Researcher: The target is a SapC family protein from Alteromonadaceae. The site is mostly strands and loops, with a little helix, and the binder is a nanobody.

Target sequence: MNANYVALNADIHKNKKIKEITNFEHAKNFHIASITMDEFGMASTSYPIVFLRNEDKSVSAATILGLEPEQNLFIDDAGKWTVSYIPSIVRRYPFSLVRTSPDSEEMALCVNDDKSLINDKFGIDLFKSDGSPSAQVLKVQQFLAHIHNMQYRSKDFFQLLDNIGLFSEKALEFQQDGEAKSIGGFMVIDYEKLRSLSDEDFIKLRKVDSGLECIHIHLGSLNQMQNLVRLNTIKKAK

Starting nanobody: EVQLVESGGGVVQPGGSLRLSCVASRIILDDNSVAWYRQTPGNQRDWLATIYNFGYTWYADSVKGRFTVSRDNAKNTVYLQMNSLRPEDTALYYCRDSDFNYWGQGTLVTVSS

Folding the sequences together gives this model.
Amino acid sequence: MNANYVALNADIHKNKKIKEITNFEHAKNFHIASITMDEFGMASTSYPIVFLRNEDKSVSAATILGLEPEQNLFIDDAGKWTVSYIPSIVRRYPFSLVRTSPDSEEMALCVNDDKSLINDKFGIDLFKSDGSPSAQVLKVQQFLAHIHNMQYRSKDFFQLLDNIGLFSEKALEFQQDGEAKSIGGFMVIDYEKLRSLSDEDFIKLRKVDSGLECIHIHLGSLNQMQNLVRLNTIKKAK
Amino acid sequence: EVQLVESGGGVVQPGGSLRLSCVASRIILDDNSVAWYRQTPGNQRDWLATIYNFGYTWYADSVKGRFTVSRDNAKNTVYLQMNSLRPEDTALYYCRDSDFNYWGQGTLVTVSS
């Protein structure tokens, strides 16, 4: 696979076009996809949403896309995504924001400059004739900036959930090939802890825009765990 | 050109430890998910561990509790600490930048009595 991420640069890409993405092969091995608070509603229609404790003890939210390493149950054999909502970190391909140095908060817009995507003839212009970004590149910049901002805001909310003690560790138990299997290493909001919050702690949650909504959307999304098991059973029967 | 370079392989006795390093040129690894794989001759590469760009770590059952993946942002380096090594851990070890799909050249680990 020939990934070649480079900074988008008017001197290099002025006369270049980018082809439309026709499949999601780049994500076929995504076992999980991190999501931001504004994605909870749409993500819950197809995916379980869980919380993950990171090495630095911070908390992230993610959709579970597979039950095994390198498994994505939402991509078919033709590379087509099989449900309507696609997580933002999957949709950003072939673009990404990359830090300019380890010590900098400055970000550069990068693109996979593979010849199958970036060419002279077909697709959408990356730059206007005057060297300024095309309308499509400006939309990508806005989209990536939005994701970055929401990642930052979401991290604060997830830390609040952790600080008031709402998480419990959970495992998904299921049958595969006649054997009982279990997948753990994630957390969920404990409904009994939520119901027993002090008034003071509950008010902290109410003050976060969409905070209470995300909590209940997350809880409802856990019903999607059985859909993962169903999809895995179908995939293994092939 | 982006290049991932593994180092730290070598010969070690059973029960010993090694720490592998994965260093990238021209990209910042701490913004990306990085995975470790290993390969024995005639076999496919086996996934071992991933450290995601948001800091979550995940391990194959065969190495859980013995191997630890970690990140040093100041050095732009991802590590694989391998403890309690066994002869079956003998393999060529690779790192992979999963977000941009770059692979390293591999570093050989030999566990022999």

Modeller: The structures and binding effects here are plausible, but they are computed rather than measured. Numbering is sequential along each chain, not an antibody scheme, and residues are the nanobody's unless marked as the target's.

Researcher: What does S98T in CDR3 do?

Modeller: Computed binding is about level, so the starting design remains the parent, the best so far on which variants are built. Serine has no steady contact, and threonine only grazes target F30.

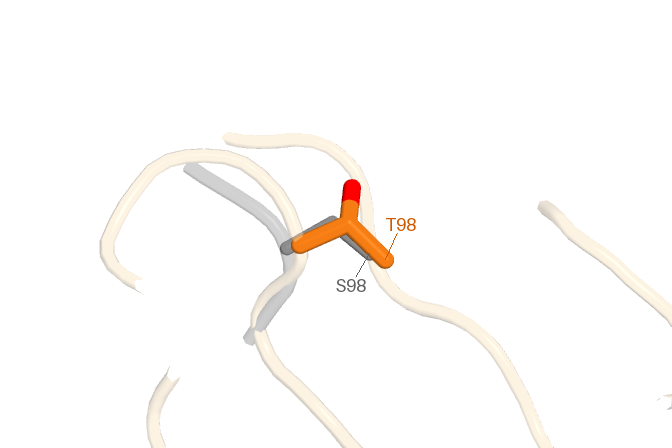
S98T, with no target residue near enough to draw; close-ups show old side chains gray, new ones orange and target residues blue. Each close-up shows one of several predicted models, with close polar atoms joined by dashes; the text counts only contacts that most of the models share.

Researcher: And N32F in CDR1?

Modeller: That is a predicted gain, and it is kept. Asparagine has no steady partner, whereas phenylalanine rests against target Y5, probably burying nonpolar surface. Elsewhere, D31 loses its salt bridge to target R99, while Y52 and S98 gain hydrogen bonds to target H31 and E70, respectively.

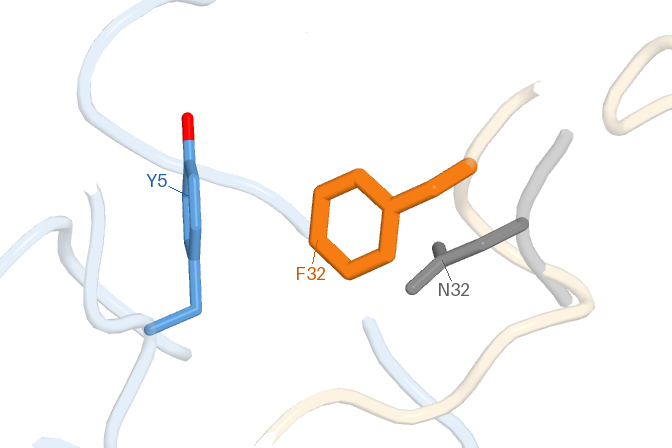
N32F beside target Y5.

Researcher: What about S98Y?

Modeller: It comes out behind in the prediction, so serine stays. Tyrosine lies against target N29 and E70 but gives up serine's hydrogen bond to the latter. In this pose, the packing may not repay that loss.

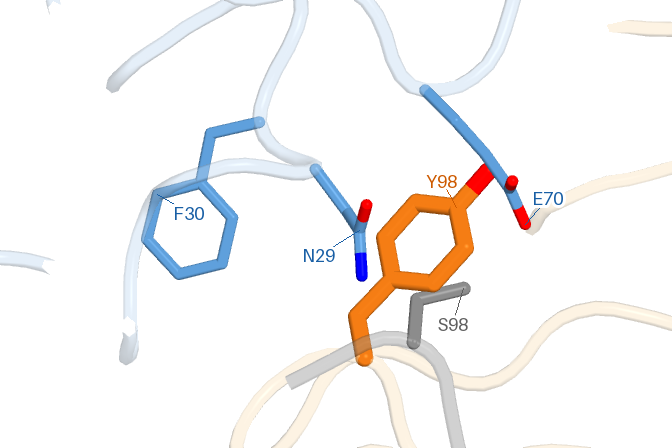
S98Y with target N29, F30 and E70.

Researcher: Suppose F32Y, Y52R, F54Y and F100Y come together.

Modeller: Computed binding falls sharply, and the parent stands. The variant has no reliable pose to interpret. In the parent, CDR2's F54 nestles among target I32, S34, L52 and S60, and Y52 also covers target I32. An added hydroxyl and charge may suit that largely nonpolar patch poorly.

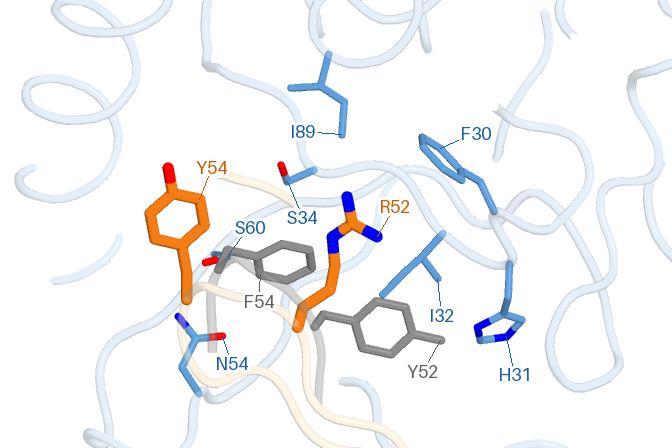
F54Y and Y52R laid onto the parent's pose, with target residues including H31, I32 and S34.

Researcher: How does D99F in CDR3 fare?

Modeller: The modelled interaction gets stronger, making this the parent. Aspartate lies against target F30 alone, while phenylalanine reaches target H26, F30 and Y93. These rings plausibly prefer another ring to a charge that is costly to bury. R26 also gains a backbone hydrogen bond with target Y5.

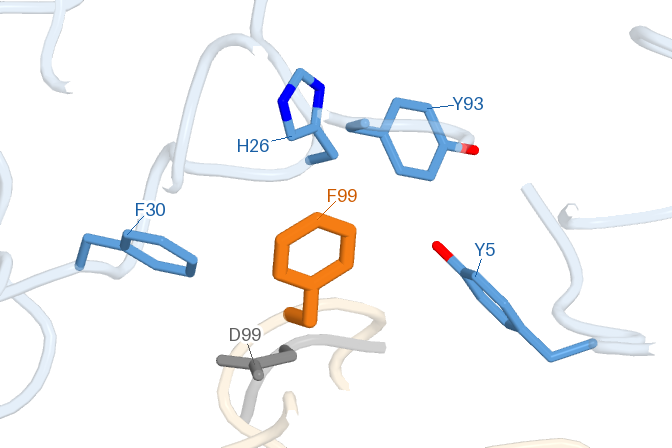
D99F among target Y5, H26, F30 and Y93.

Researcher: What happens with F32H, S98Y, F99D and N101D?

Modeller: A large predicted loss, so none is kept. The pose shifts, and position 32 no longer packs against target Y5. D99 trades the aromatic cluster for a salt bridge with target R92, and Y98 hydrogen-bonds to target E70. Lost packing may outweigh these polar links, though no replacement is isolated.

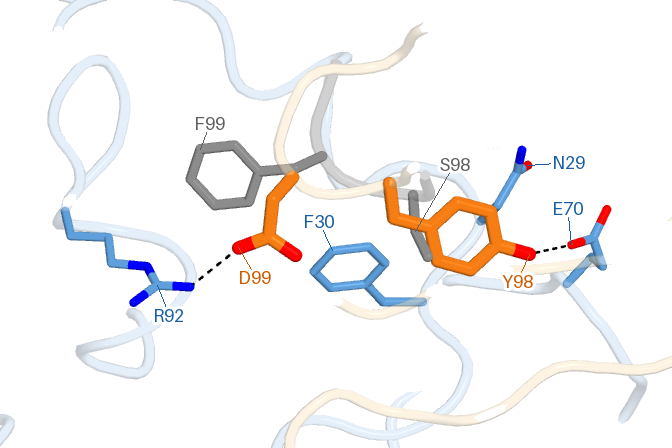
F99D and S98Y with target N29, F30, E70 and R92, the parent laid onto the new pose.

Researcher: And I28T, I51Y, N53E and S98Y?

Modeller: Together they are expected to help, and all carry forward. In a shifted pose, T28 exchanges isoleucine's packing for a hydrogen bond to the backbone of target R99. Two little-used CDR2 positions engage: Y51 meets target E55, and E53 hydrogen-bonds to target S34 while resting on target I89. Y98 covers target N29 and F30 and bonds to target E70. S98Y alone is a predicted loss on an earlier parent, so either context matters or its companions compensate.

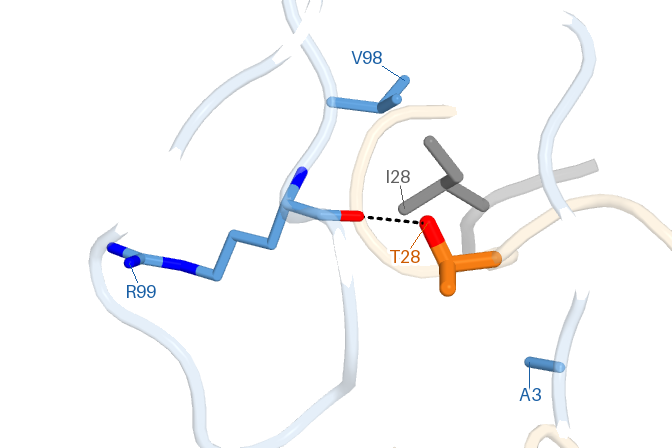
I28T with target A3, V98 and R99, the parent laid onto the new pose.

Researcher: What of D31P, F32T, T57E and W58Q?

Modeller: The variant falls far behind in the prediction and is dropped. Its placement is uncertain, so explanations are tentative. It removes the rings that meet target S96, V98 and H31, and puts an acid where the parent approaches target E55.

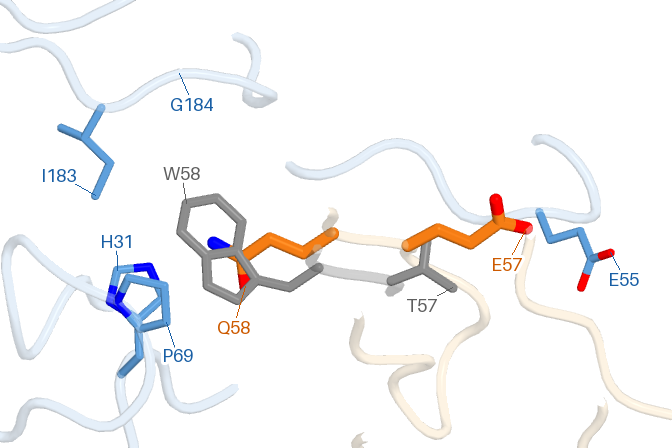
W58Q and T57E with target residues including H31, E55 and P69.

Researcher: Within CDR2, how about Y51I, Y52M, Y56R and T57S?

Modeller: The modelled interaction gets much weaker, leaving the parent in place. The pose shifts, and positions 51 and 52 lose steady contact, including Y52's hold on target F30, H31 and I32. R56 bonds to the backbone of target G184 and G185 instead of covering target I32 and L52. Those bonds seem a poor substitute for the tyrosines.

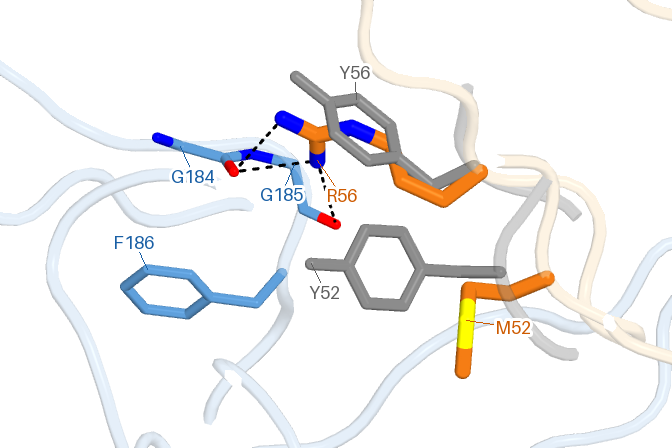
Y56R and Y52M with target G184, G185 and F186, the parent laid onto the new pose.

Researcher: Consider R26Y, Y52F, E53Y and F100S.

Modeller: Computed binding goes down, and the parent stays. Y53 engages target S34 and I89, but F52, lacking the hydroxyl, loses the hydrogen bonds to target H31. S100 also lets go of target N112. Either loss could contribute.

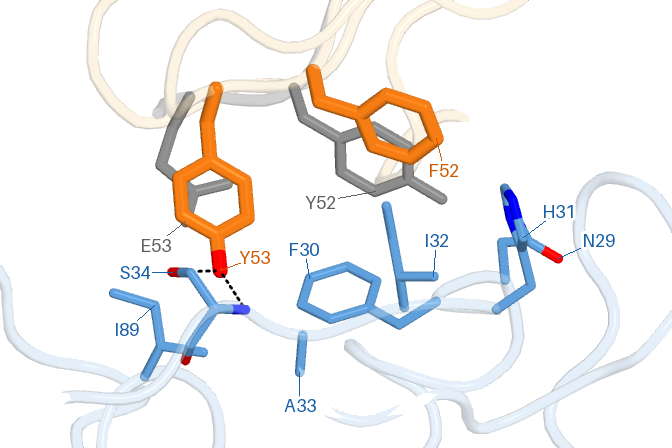
Y52F and E53Y with target residues including H31, I32, S34 and I89.

Researcher: What do F32R, E53L, W58F and F99D do?

Modeller: They are expected to hurt badly and are discarded. In this parent F99 spans target Y93 through S96 and N112, whereas aspartate meets only target F30. R32 makes only glancing contact, and L53 loses the bond to target S34. F58 still rests on target H31, making it a less likely cause.

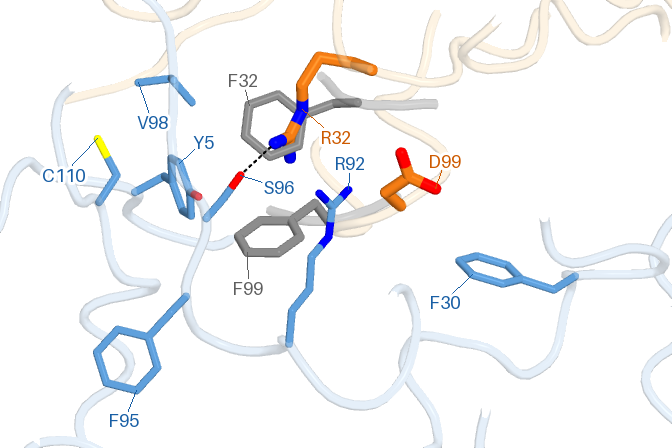
F99D and F32R with target residues including F30, F95, S96 and V98.

Researcher: And D30F, D31G, Y51N and T57I?

Modeller: The predicted loss is large, so the parent is unchanged. The new phenylalanine reaches target S101 and P102, and I57 takes over from Y51 against target E55. Hydrogen bonds from position 31 to target R92 and from T28 to target R99 disappear, but the contacts don't clearly explain so big a drop.

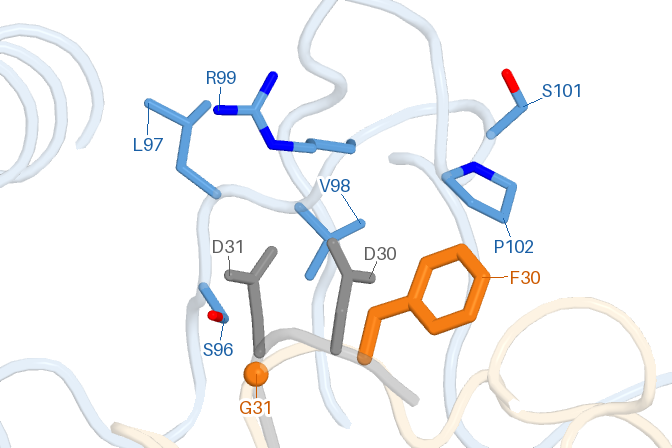
D30F and D31G with target residues including R99, S101 and P102.

Researcher: How about D31G, V34M, W58S and N101D?

Modeller: This variant comes out ahead in the prediction and becomes the parent. Glycine retains the backbone hydrogen bond to target R92, which needs no side chain. Positions 34 and 101 have no steady contact before or after, and S58 merely brushes target H31, where tryptophan packs. Framework W47 gains a hydrogen bond to target E70 as Y98 loses its own. These contacts leave the gain unexplained.

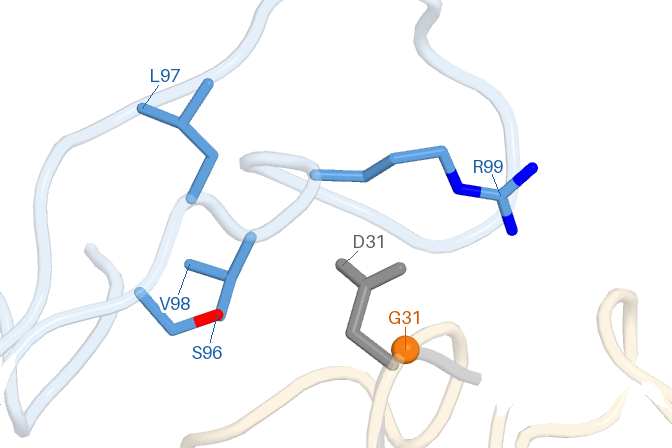
D31G with target S96, L97, V98 and R99.

Researcher: What follows from I27V, D30L, F32I and Y52L?

Modeller: Computed binding drops steeply, and none is retained. No dependable pose emerges. Leucines cannot reproduce D30's salt bridge to target R99 or Y52's hydrogen bonds to target H31, which may be part of the reason.

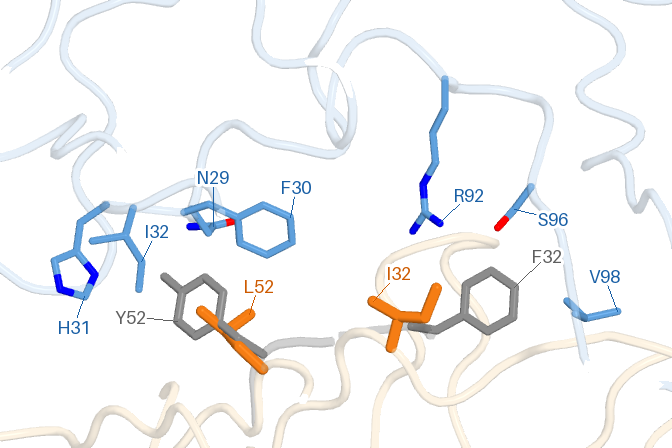
Y52L and F32I laid onto the parent's pose, with target residues including H31, I32, S96 and V98.

Researcher: And T28I, G31D, Y98T and F99D?

Modeller: The modelled interaction is far weaker, so the parent holds. I28 and D31 still engage target R99, but T98 loses tyrosine's packing against target N29 and F30. D99 swaps broad contact for a salt bridge to target R92. The missing CDR3 rings seem the likelier cause.

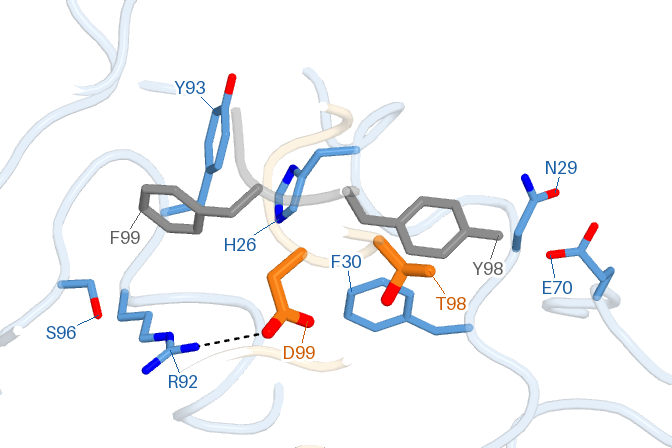
F99D and Y98T with target residues including N29, F30, R92 and Y93.

Researcher: What about Y51R, Y56V, S58H and Y98N?

Modeller: They bring a large predicted loss and are set aside. The variant cannot be placed reliably. It removes tyrosines that meet target E55, I32, L52, N29 and F30, perhaps loosening several patches at once.

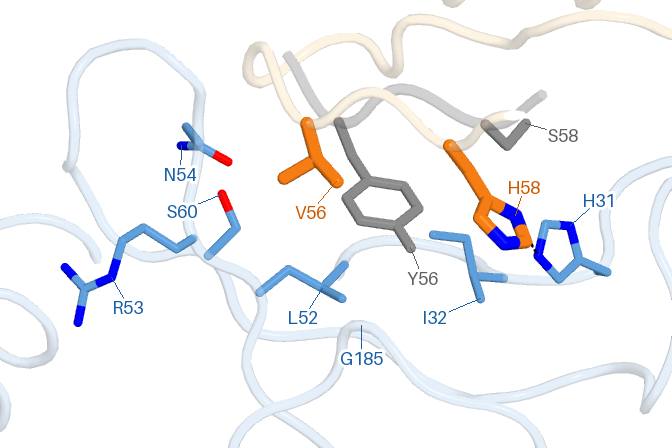
Y56V and S58H with target residues including H31, I32 and L52.

Researcher: Which design is best overall?

Modeller: The one carrying I28T, D31G, N32F, V34M, I51Y, N53E, W58S, S98Y, D99F and N101D. It is far ahead of the start in the prediction, with a confidently modelled interface.

Its sequence: EVQLVESGGGVVQPGGSLRLSCVASRITLDGFSMAWYRQTPGNQRDWLATYYEFGYTSYADSVKGRFTVSRDNAKNTVYLQMNSLRPEDTALYYCRDYFFDYWGQGTLVTVSS

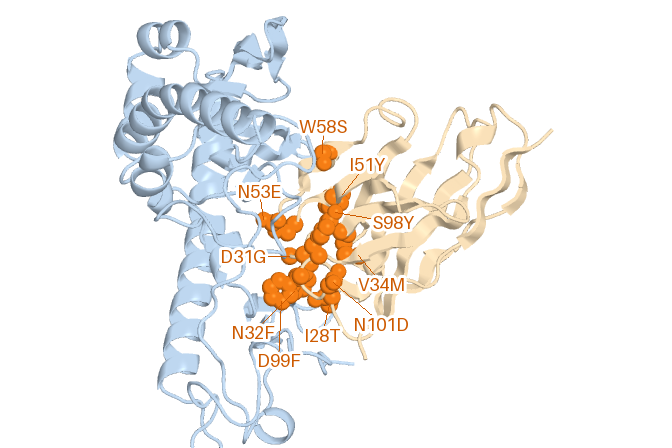
The final complex, target pale blue and nanobody pale orange, with side chains that differ from the start as orange spheres.

Researcher: What does this target want from a binder?

Modeller: The predictions most clearly favor phenylalanine at 32 and 99, each supported by a single replacement. F32 ends up on target S96 and V98, and F99 along target R92 through S96 and N112.

Grouped replacements suggest keeping F54 and Y56 over target I32 and L52, and Y52 with its hydroxyl at target H31. Polar partners appear to complement the rings: T28 and D30 at target R99, Y51 at target E55, and E53 at target S34. Tyrosine at 98 is favored only in combination.

The predictions argue against stripping several interface rings at once or swapping them for charged side chains. Every variant restoring D99 falls far behind in computed binding, even when it gains a salt bridge.